# Side-chain replacements in a nanobody against a DUF5678 protein

The target is a DUF5678 domain-containing protein from an Acidobacteriota bacterium.

Target sequence: MSAEQKTRLAAELDYYAAHKREWLKEHCEKYVVIQDDNVLGFYASFEAAFRAGVGAFGVGRDFLVQQVLEHEPVYFVY

Starting nanobody sequence: QVQLVESGGGLVQAGGSLRLSCAASGNIFSDNVMGWYRQTPGSQRELVATILYTKNNPAGNTNYVDSVKGRFTISGDNAKNTVYLQMSSLKPEDTAVYYCNLLDFDTSRNKDYDYWGQGTQVTVSS

Predicted structure:
Amino acid sequence: MSAEQKTRLAAELDYYAAHKREWLKEHCEKYVVIQDDNVLGFYASFEAAFRAGVGAFGVGRDFLVQQVLEHEPVYFVY
Amino acid sequence: QVQLVESGGGLVQAGGSLRLSCAASGNIFSDNVMGWYRQTPGSQRELVATILYTKNNPAGNTNYVDSVKGRFTISGDNAKNTVYLQMSSLKPEDTAVYYCNLLDFDTSRNKDYDYWGQGTQVTVSS
């Protein structure tokens, strides 16, 4: 994800980060679709999530498709 | 298994109208997206319009590509598993094979199922 994409999706990324722990309980490895603070749903594949997002929001607005994963914890080596 | 059957294609003069129908056989989950794509020879299949059904929006949410906005209307009856594409103000560049698509979301099993119709030809003469 580019720096420009991170700027456009800042609200969605913040929303994901705030809810990730809870979602890992029942939605691990599923793909969540978020626009602003609006969660469309959880999907089995990136393609399904993307097509649902296009169906809900259209091509003219950004939305986040994020796989719900544990394995991006920040580790401080030193 | 789901099968999709399109109908309503044909030959029409520029400025005319056609209504495409797509009926899905079998059981469909409440979360799904149905839509229409089109393809001309030598090109990849392009999205035309979609209608997304979710538990929170069972009436459906519609979206269109810019080239058809104001001219085409997608509608559906989720209880009958049918979607329609009303095409108006048709132009020669709308000539294509139109395909119905269903992406069905089994959220309980974490599976999605992608179905395509056989296509119906729309030809718009100038």

All structures and changes in binding described here are computer predictions, not laboratory measurements.

## 1. Mutant N101D, L103A, F105Y

Following N101D, L103A and F105Y in CDR3, how does the binder compare with the starting design, its template?

Result: It is predicted to bind far worse, and the template stays. In the template, Asn101 hydrogen-bonds to target Arg51, Leu103 rests against target Ala48 and Arg51, and Phe105 lies against target Tyr43, Ala48 and Ala52. The mutant cannot be placed reliably on the target. Less nonpolar contact is a plausible cause, but no single replacement can be blamed.

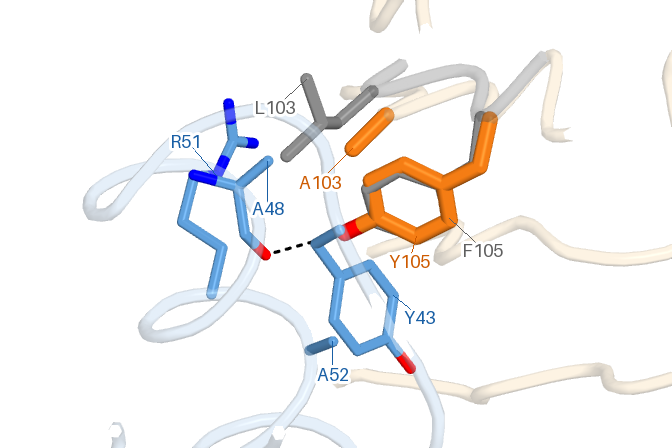
F105Y and L103A, with old side chains gray, new ones orange, and target Tyr43, Ala48, Arg51 and Ala52 blue. These views use one predicted model apiece and draw its polar contacts as dashes; only those that persist from model to model count as bonds in the text.

## 2. Mutant F29L, M34R, D104L

With F29L and M34R in CDR1 and D104L in CDR3, is the binder a weaker or stronger partner?

Result: Stronger, by prediction, and this mutant becomes the template. None of these positions touches the target consistently, before or after, and binder Leu52 even loses contact with target Leu40. The contacts do not explain the gain, which belongs to the replacements as a group.

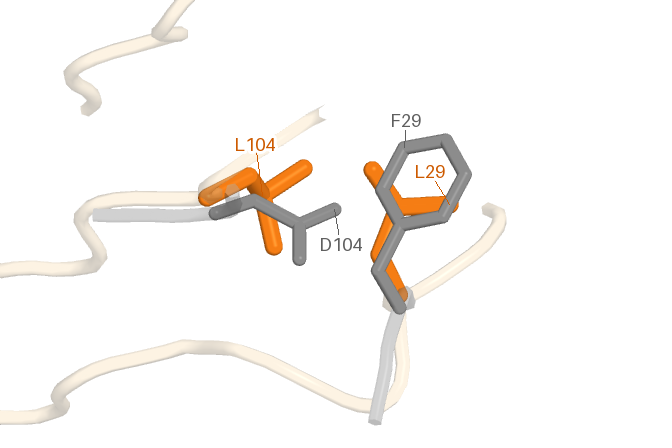
F29L and D104L, with no target residue near enough to draw.

## 3. Mutant F105M

True or false: F105M in CDR3 would outperform the template in binding the target?

Result: False, it is predicted to underperform badly and is dropped. Methionine still meets target Tyr43 but loses the ring's contacts with target Ala48 and Ala52. These small helix residues probably leave a shallow surface that a broad, flat ring covers better than a flexible chain.

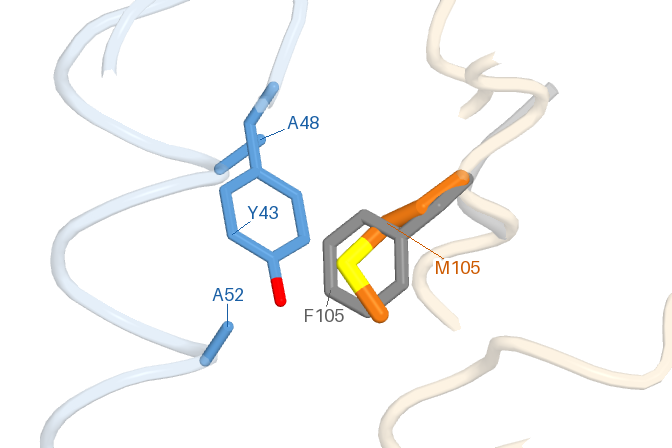
F105M beside target Tyr43, Ala48 and Ala52.

## 4. Mutant L52V

If we swap in L52V in CDR2, does the binder hold onto the target any differently?

Result: Yes, its predicted hold is far weaker, so Leu52 stays. Valine touches target Gly55 and Ala56, as leucine does. Around it, binder Val33 now meets target Ala52, and binder Thr50 touches target Gly55 and hydrogen-bonds to its backbone, while binder Asn61 loses its bond there. The shorter side chain may make the binder settle in a less favorable way.

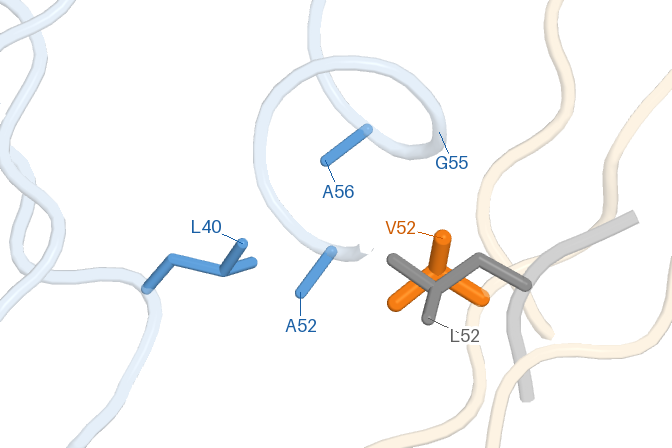
L52V beside target Leu40, Ala52, Gly55 and Ala56.

## 5. Mutant R109K

Following R109K in CDR3, how does binding compare with the template's?

Result: Predicted binding is comparable, and Arg109 is retained. Neither side chain makes a lasting contact with the target, and both are positive, so the interface presumably changes little.

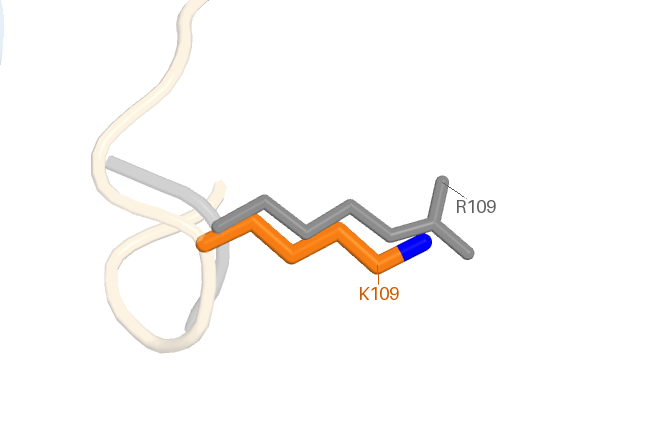
R109K, with no target residue within drawing range.

## 6. Mutant V33L

Does V33L in CDR1 make a weaker or stronger partner for the target?

Result: Stronger, the prediction suggests, and V33L joins the template. Valine has no consistent target contact, whereas leucine reaches target Arg51. Its extra carbon probably lets it lean on the nonpolar stem of the arginine, a residue that binder Leu103 also touches.

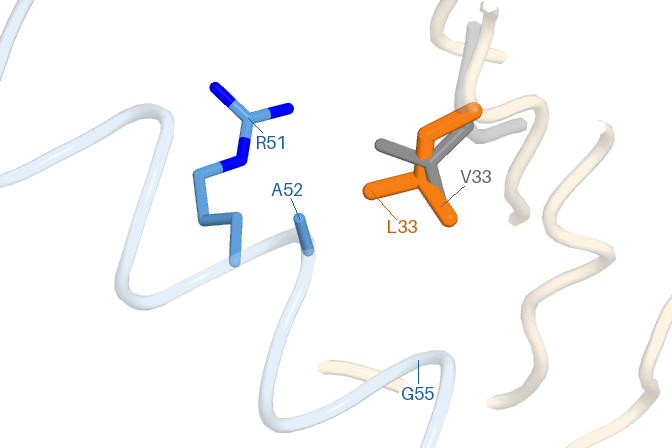
V33L beside target Arg51, Ala52 and Gly55.

## 7. Mutant F105L, N110S, K111S

True or false: F105L, N110S and K111S together in CDR3 would outperform the template?

Result: False, the mutant is predicted to bind worse and is set aside. Binder Leu105 keeps target Tyr43 but gives up Ala48 and Ala52, as methionine does. Binder Ser110 only grazes target Lys30 and Ala44, against which Asn110 rests, and position 111 just brushes Ala44 either way.

The backbone of binder Arg109 gains a hydrogen bond to target Lys30, and binder Asp112 gains contact with target Ala44 and a bond to the backbone of target Ser45. These apparently do not make up for the lost packing.

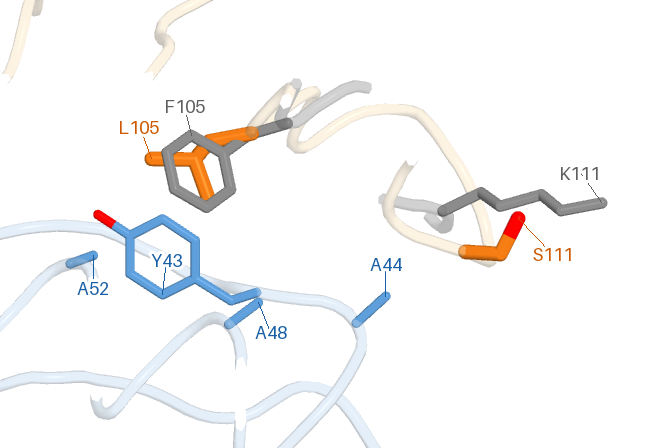
F105L and K111S beside target Tyr43, Ala44, Ala48 and Ala52.

## 8. Mutant L33R, L52Y, F105D

If we swap in L33R, L52Y and F105D, one in each CDR, does the binder hold on any differently?

Result: Yes, its predicted hold is much poorer, and the template stands. In the template, Leu33 touches target Arg51, Leu52 touches target Leu40 again along with Gly55 and Ala56, and Phe105 covers the patch by target Tyr43. No dependable arrangement emerges for the mutant. A positive charge beside Arg51 and a carboxylate on a nonpolar patch could both be costly.

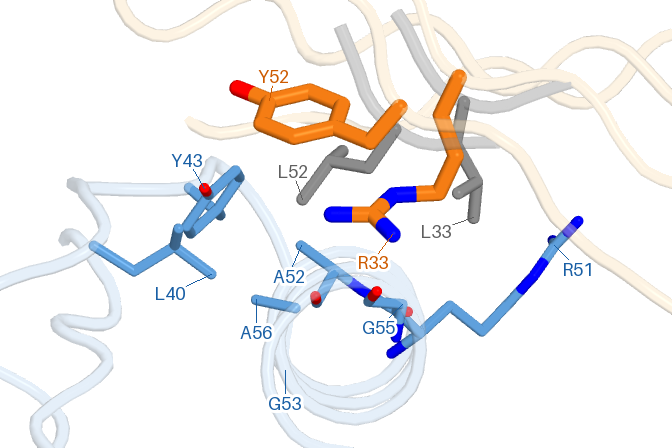
L52Y and L33R laid onto the template's pose, near target Leu40, Tyr43, Arg51, Gly55 and Ala56.

## 9. Mutant L52I, F105H, D114Y

Following L52I in CDR2 with F105H and D114Y in CDR3, how does the binder compare with the template?

Result: It is computed to bind far worse and is not kept. Its position on the target is uncertain, so the causes can only be inferred. Tyrosine cannot reproduce the salt bridge from binder Asp114 to target Arg51, histidine is more polar than Phe105, and isoleucine changes the shape facing target Leu40, Gly55 and Ala56.

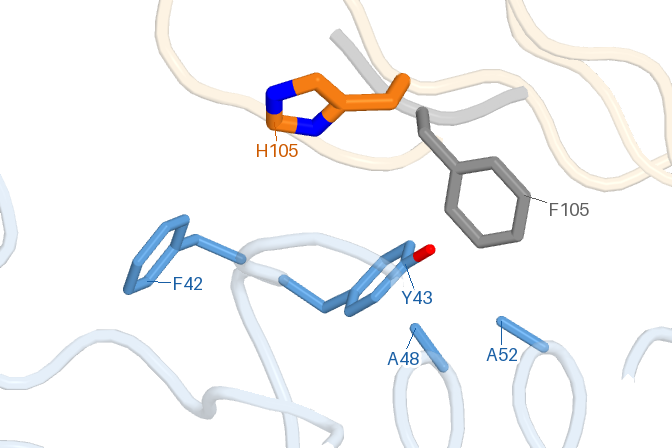
F105H laid onto the template's pose, near target Phe42, Tyr43, Ala48 and Ala52.

## 10. Mutant N110I

Is the CDR3 mutant N110I a weaker or stronger partner for the target?

Result: Weaker, as modelled, so Asn110 stays. Both side chains lie against target Lys30 and Ala44, leaving the loss unexplained by contacts. A polar amide may simply suit the lysine's surroundings better than a branched hydrocarbon.

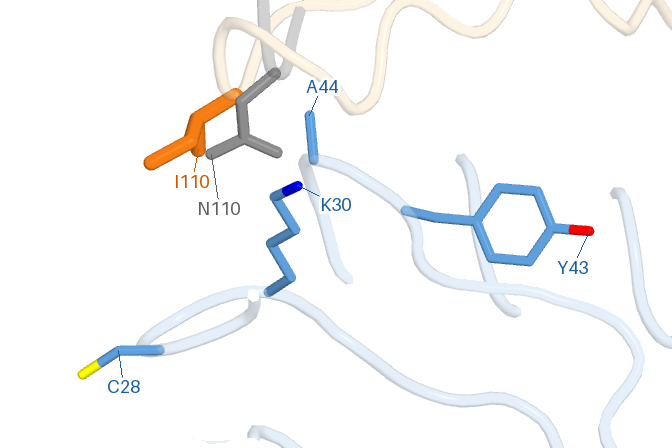
N110I beside target Cys28, Lys30, Tyr43 and Ala44.

## 11. Mutant N101W, L103Q, N110Y

True or false: N101W, L103Q and N110Y in CDR3 would improve on the template's binding?

Result: False, predicted binding falls sharply, and the template is unchanged. The modelled complex is too uncertain to show new contacts. Bulky rings replace the asparagines that meet target Arg51, Lys30 and Ala44, while glutamine replaces the leucine on target Ala48 and Arg51. Crowding and misplaced polarity may both contribute.

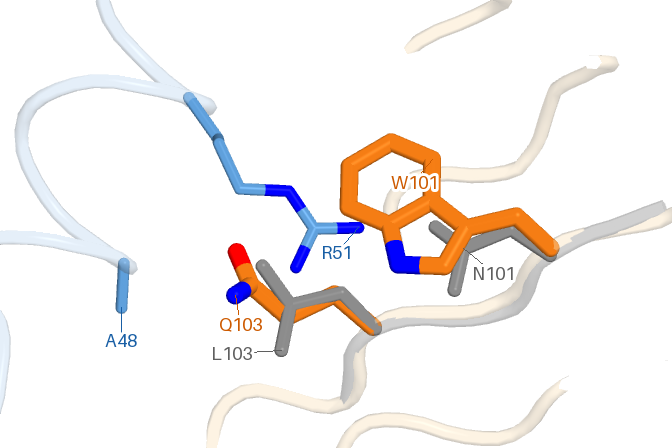
L103Q and N101W laid onto the template's pose, near target Ala48 and Arg51.

## 12. Mutant N101G

If we swap in N101G in CDR3, does the binder's hold change?

Result: Yes, it is predicted to loosen, and Asn101 remains. Glycine has no side chain to accept a hydrogen bond from target Arg51 and makes no regular target contact. That bond probably matters, though added backbone flexibility could also play a part.

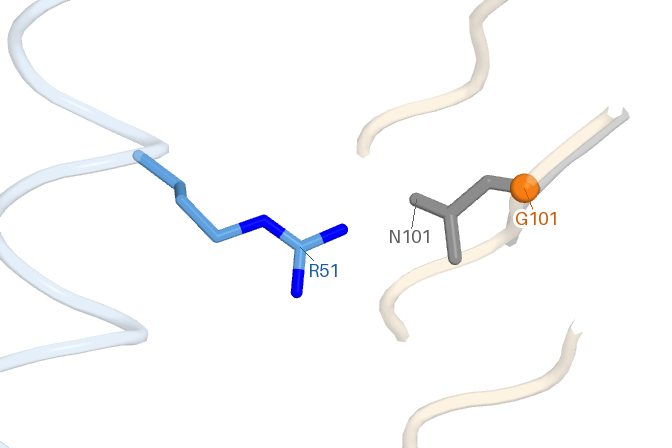
N101G beside target Arg51.

## 13. Mutant L103W

Following L103W in CDR3, how does the binder compare with the template?

Result: It is expected to bind far worse and is discarded. Tryptophan keeps leucine's contacts with target Ala48 and Arg51 and adds target Glu47. However, binder Asn61, Asn63 and Asn101 lose their respective hydrogen bonds to the target's Gly55 backbone, Val54 backbone and Arg51. The large ring seems to gain local contact by disturbing the wider fit.

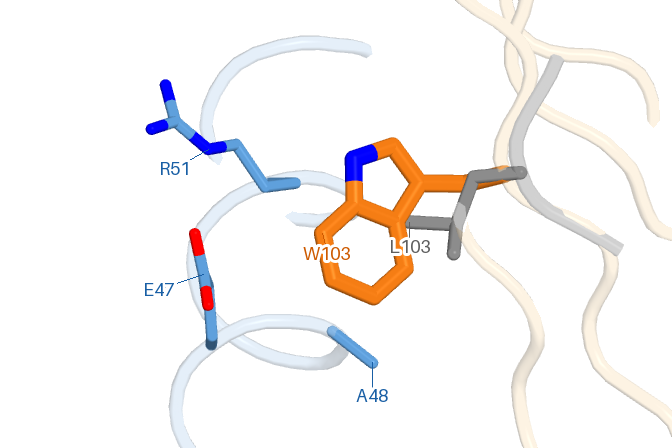
L103W beside target Glu47, Ala48 and Arg51.

## 14. Mutant L33E, T50N, L52I

With L33E in CDR1 and T50N and L52I in CDR2, is the binder a weaker or stronger partner?

Result: Much weaker, by prediction, so none is carried forward. In the template, Leu33 leans on target Arg51, Thr50 skims target Gly55, and Leu52 covers target Leu40, Gly55 and Ala56. Glutamate could in principle pair with the arginine, but the mutant finds no trustworthy placement. Disturbed packing along the target helix is one possible reason.

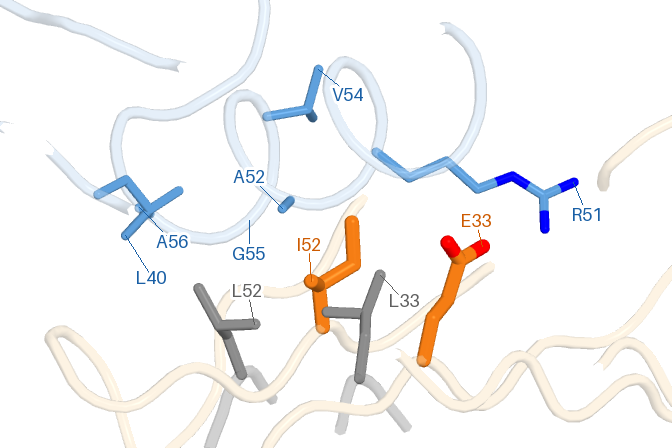
L52I and L33E beside target Leu40, Arg51, Ala52, Val54, Gly55 and Ala56.

## 15. Mutant L52F, L103Y, T107S

True or false: L52F in CDR2 with L103Y and T107S in CDR3 would outperform the template?

Result: False, it is predicted to bind worse, and the template stays. Binder Phe52 keeps target Leu40, Gly55 and Ala56 and adds Ala52, while binder Tyr103 keeps target Ala48 and Arg51. Binder Ser107 loses threonine's faint contact with target Lys30 and Phe42. The contacts offer no clear explanation, although the rings may fit less comfortably than the leucines.

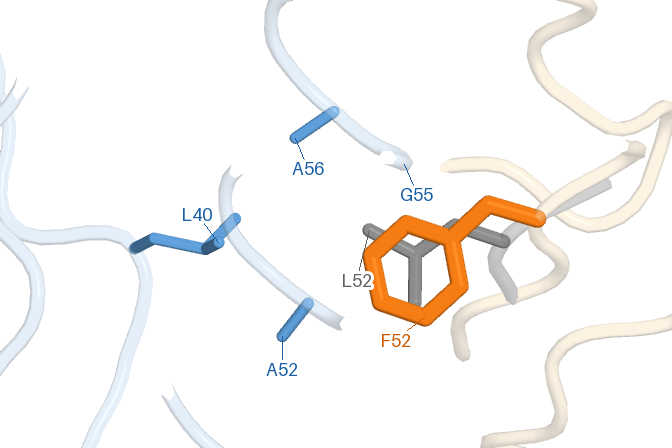
L52F beside target Leu40, Ala52, Gly55 and Ala56.

## 16. Mutant T107I

If we swap in T107I in CDR3, does the binder hold on any differently?

Result: Not really; the predicted hold is about the same, and Thr107 is kept. Both side chains only brush target Lys30 and Phe42, probably too lightly for a more hydrophobic residue to help.

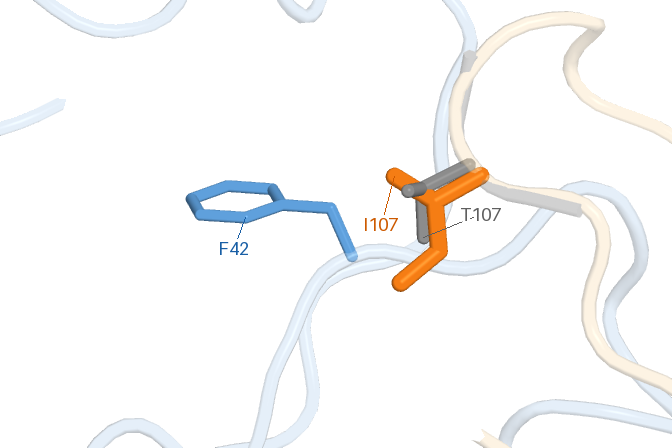
T107I beside target Phe42.

## 17. Mutant N101Q

Following N101Q in CDR3, how does binding compare with the template's?

Result: It is predicted to be far worse, and Asn101 stays. Glutamine still hydrogen-bonds to target Arg51, so the contacts do not account for the drop. Since it fares worse than glycine, which lacks the bond altogether, its extra length may strain the local fit.

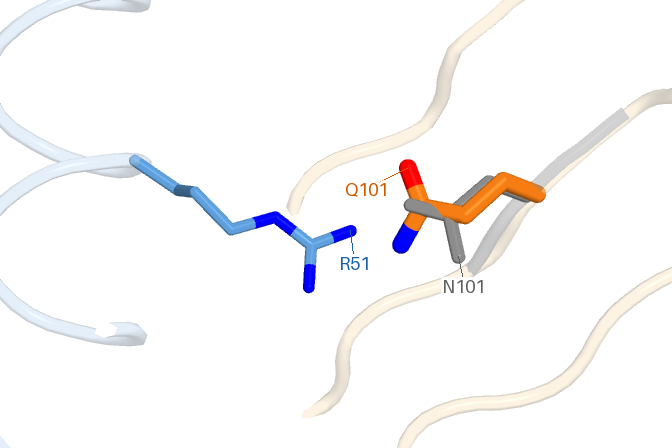
N101Q beside target Arg51.

## Which design comes out best?

The best design carries F29L, V33L, M34R and D104L. It is predicted to bind far better than the starting nanobody, with moderate confidence in the modelled interface.

Final sequence: QVQLVESGGGLVQAGGSLRLSCAASGNILSDNLRGWYRQTPGSQRELVATILYTKNNPAGNTNYVDSVKGRFTISGDNAKNTVYLQMSSLKPEDTAVYYCNLLLFDTSRNKDYDYWGQGTQVTVSS

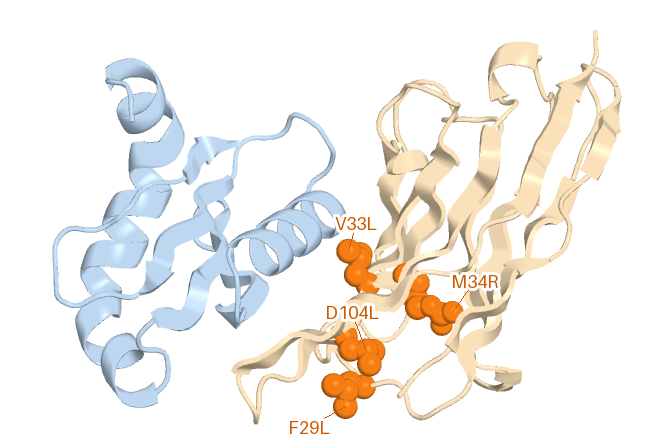
The whole final complex, with the target pale blue, the binder pale orange and side chains that differ from the start as orange spheres.

## What does this target want from a binder?

The predictions favor closely fitted nonpolar side chains along the target helix running from Glu47 to Ala56. They prefer phenylalanine at binder position 105, spanning target Tyr43, Ala48 and Ala52, and leucine at position 52, covering target Leu40, Gly55 and Ala56.

Target Arg51 is the hub. Around it, the favored binder has leucines at 33 and 103, a short hydrogen-bonding asparagine at 101, and a salt bridge from Asp114, although that aspartate also lies near the like charge of target Glu47. Binder Asn110 is preferred beside target Lys30 and Ala44. Framework residues Asn61 and Asn63 bond to the target backbone, and binder Asp112 to target Ser45, but no mutant tests these three.

The predictions argue against giving up the phenyl ring at binder position 105, shortening 52 to valine, enlarging 103 to tryptophan, removing or lengthening the side chain at 101, and putting isoleucine at 110. They favor added reach that leaves the surrounding hydrogen bonds intact, as leucine provides at position 33.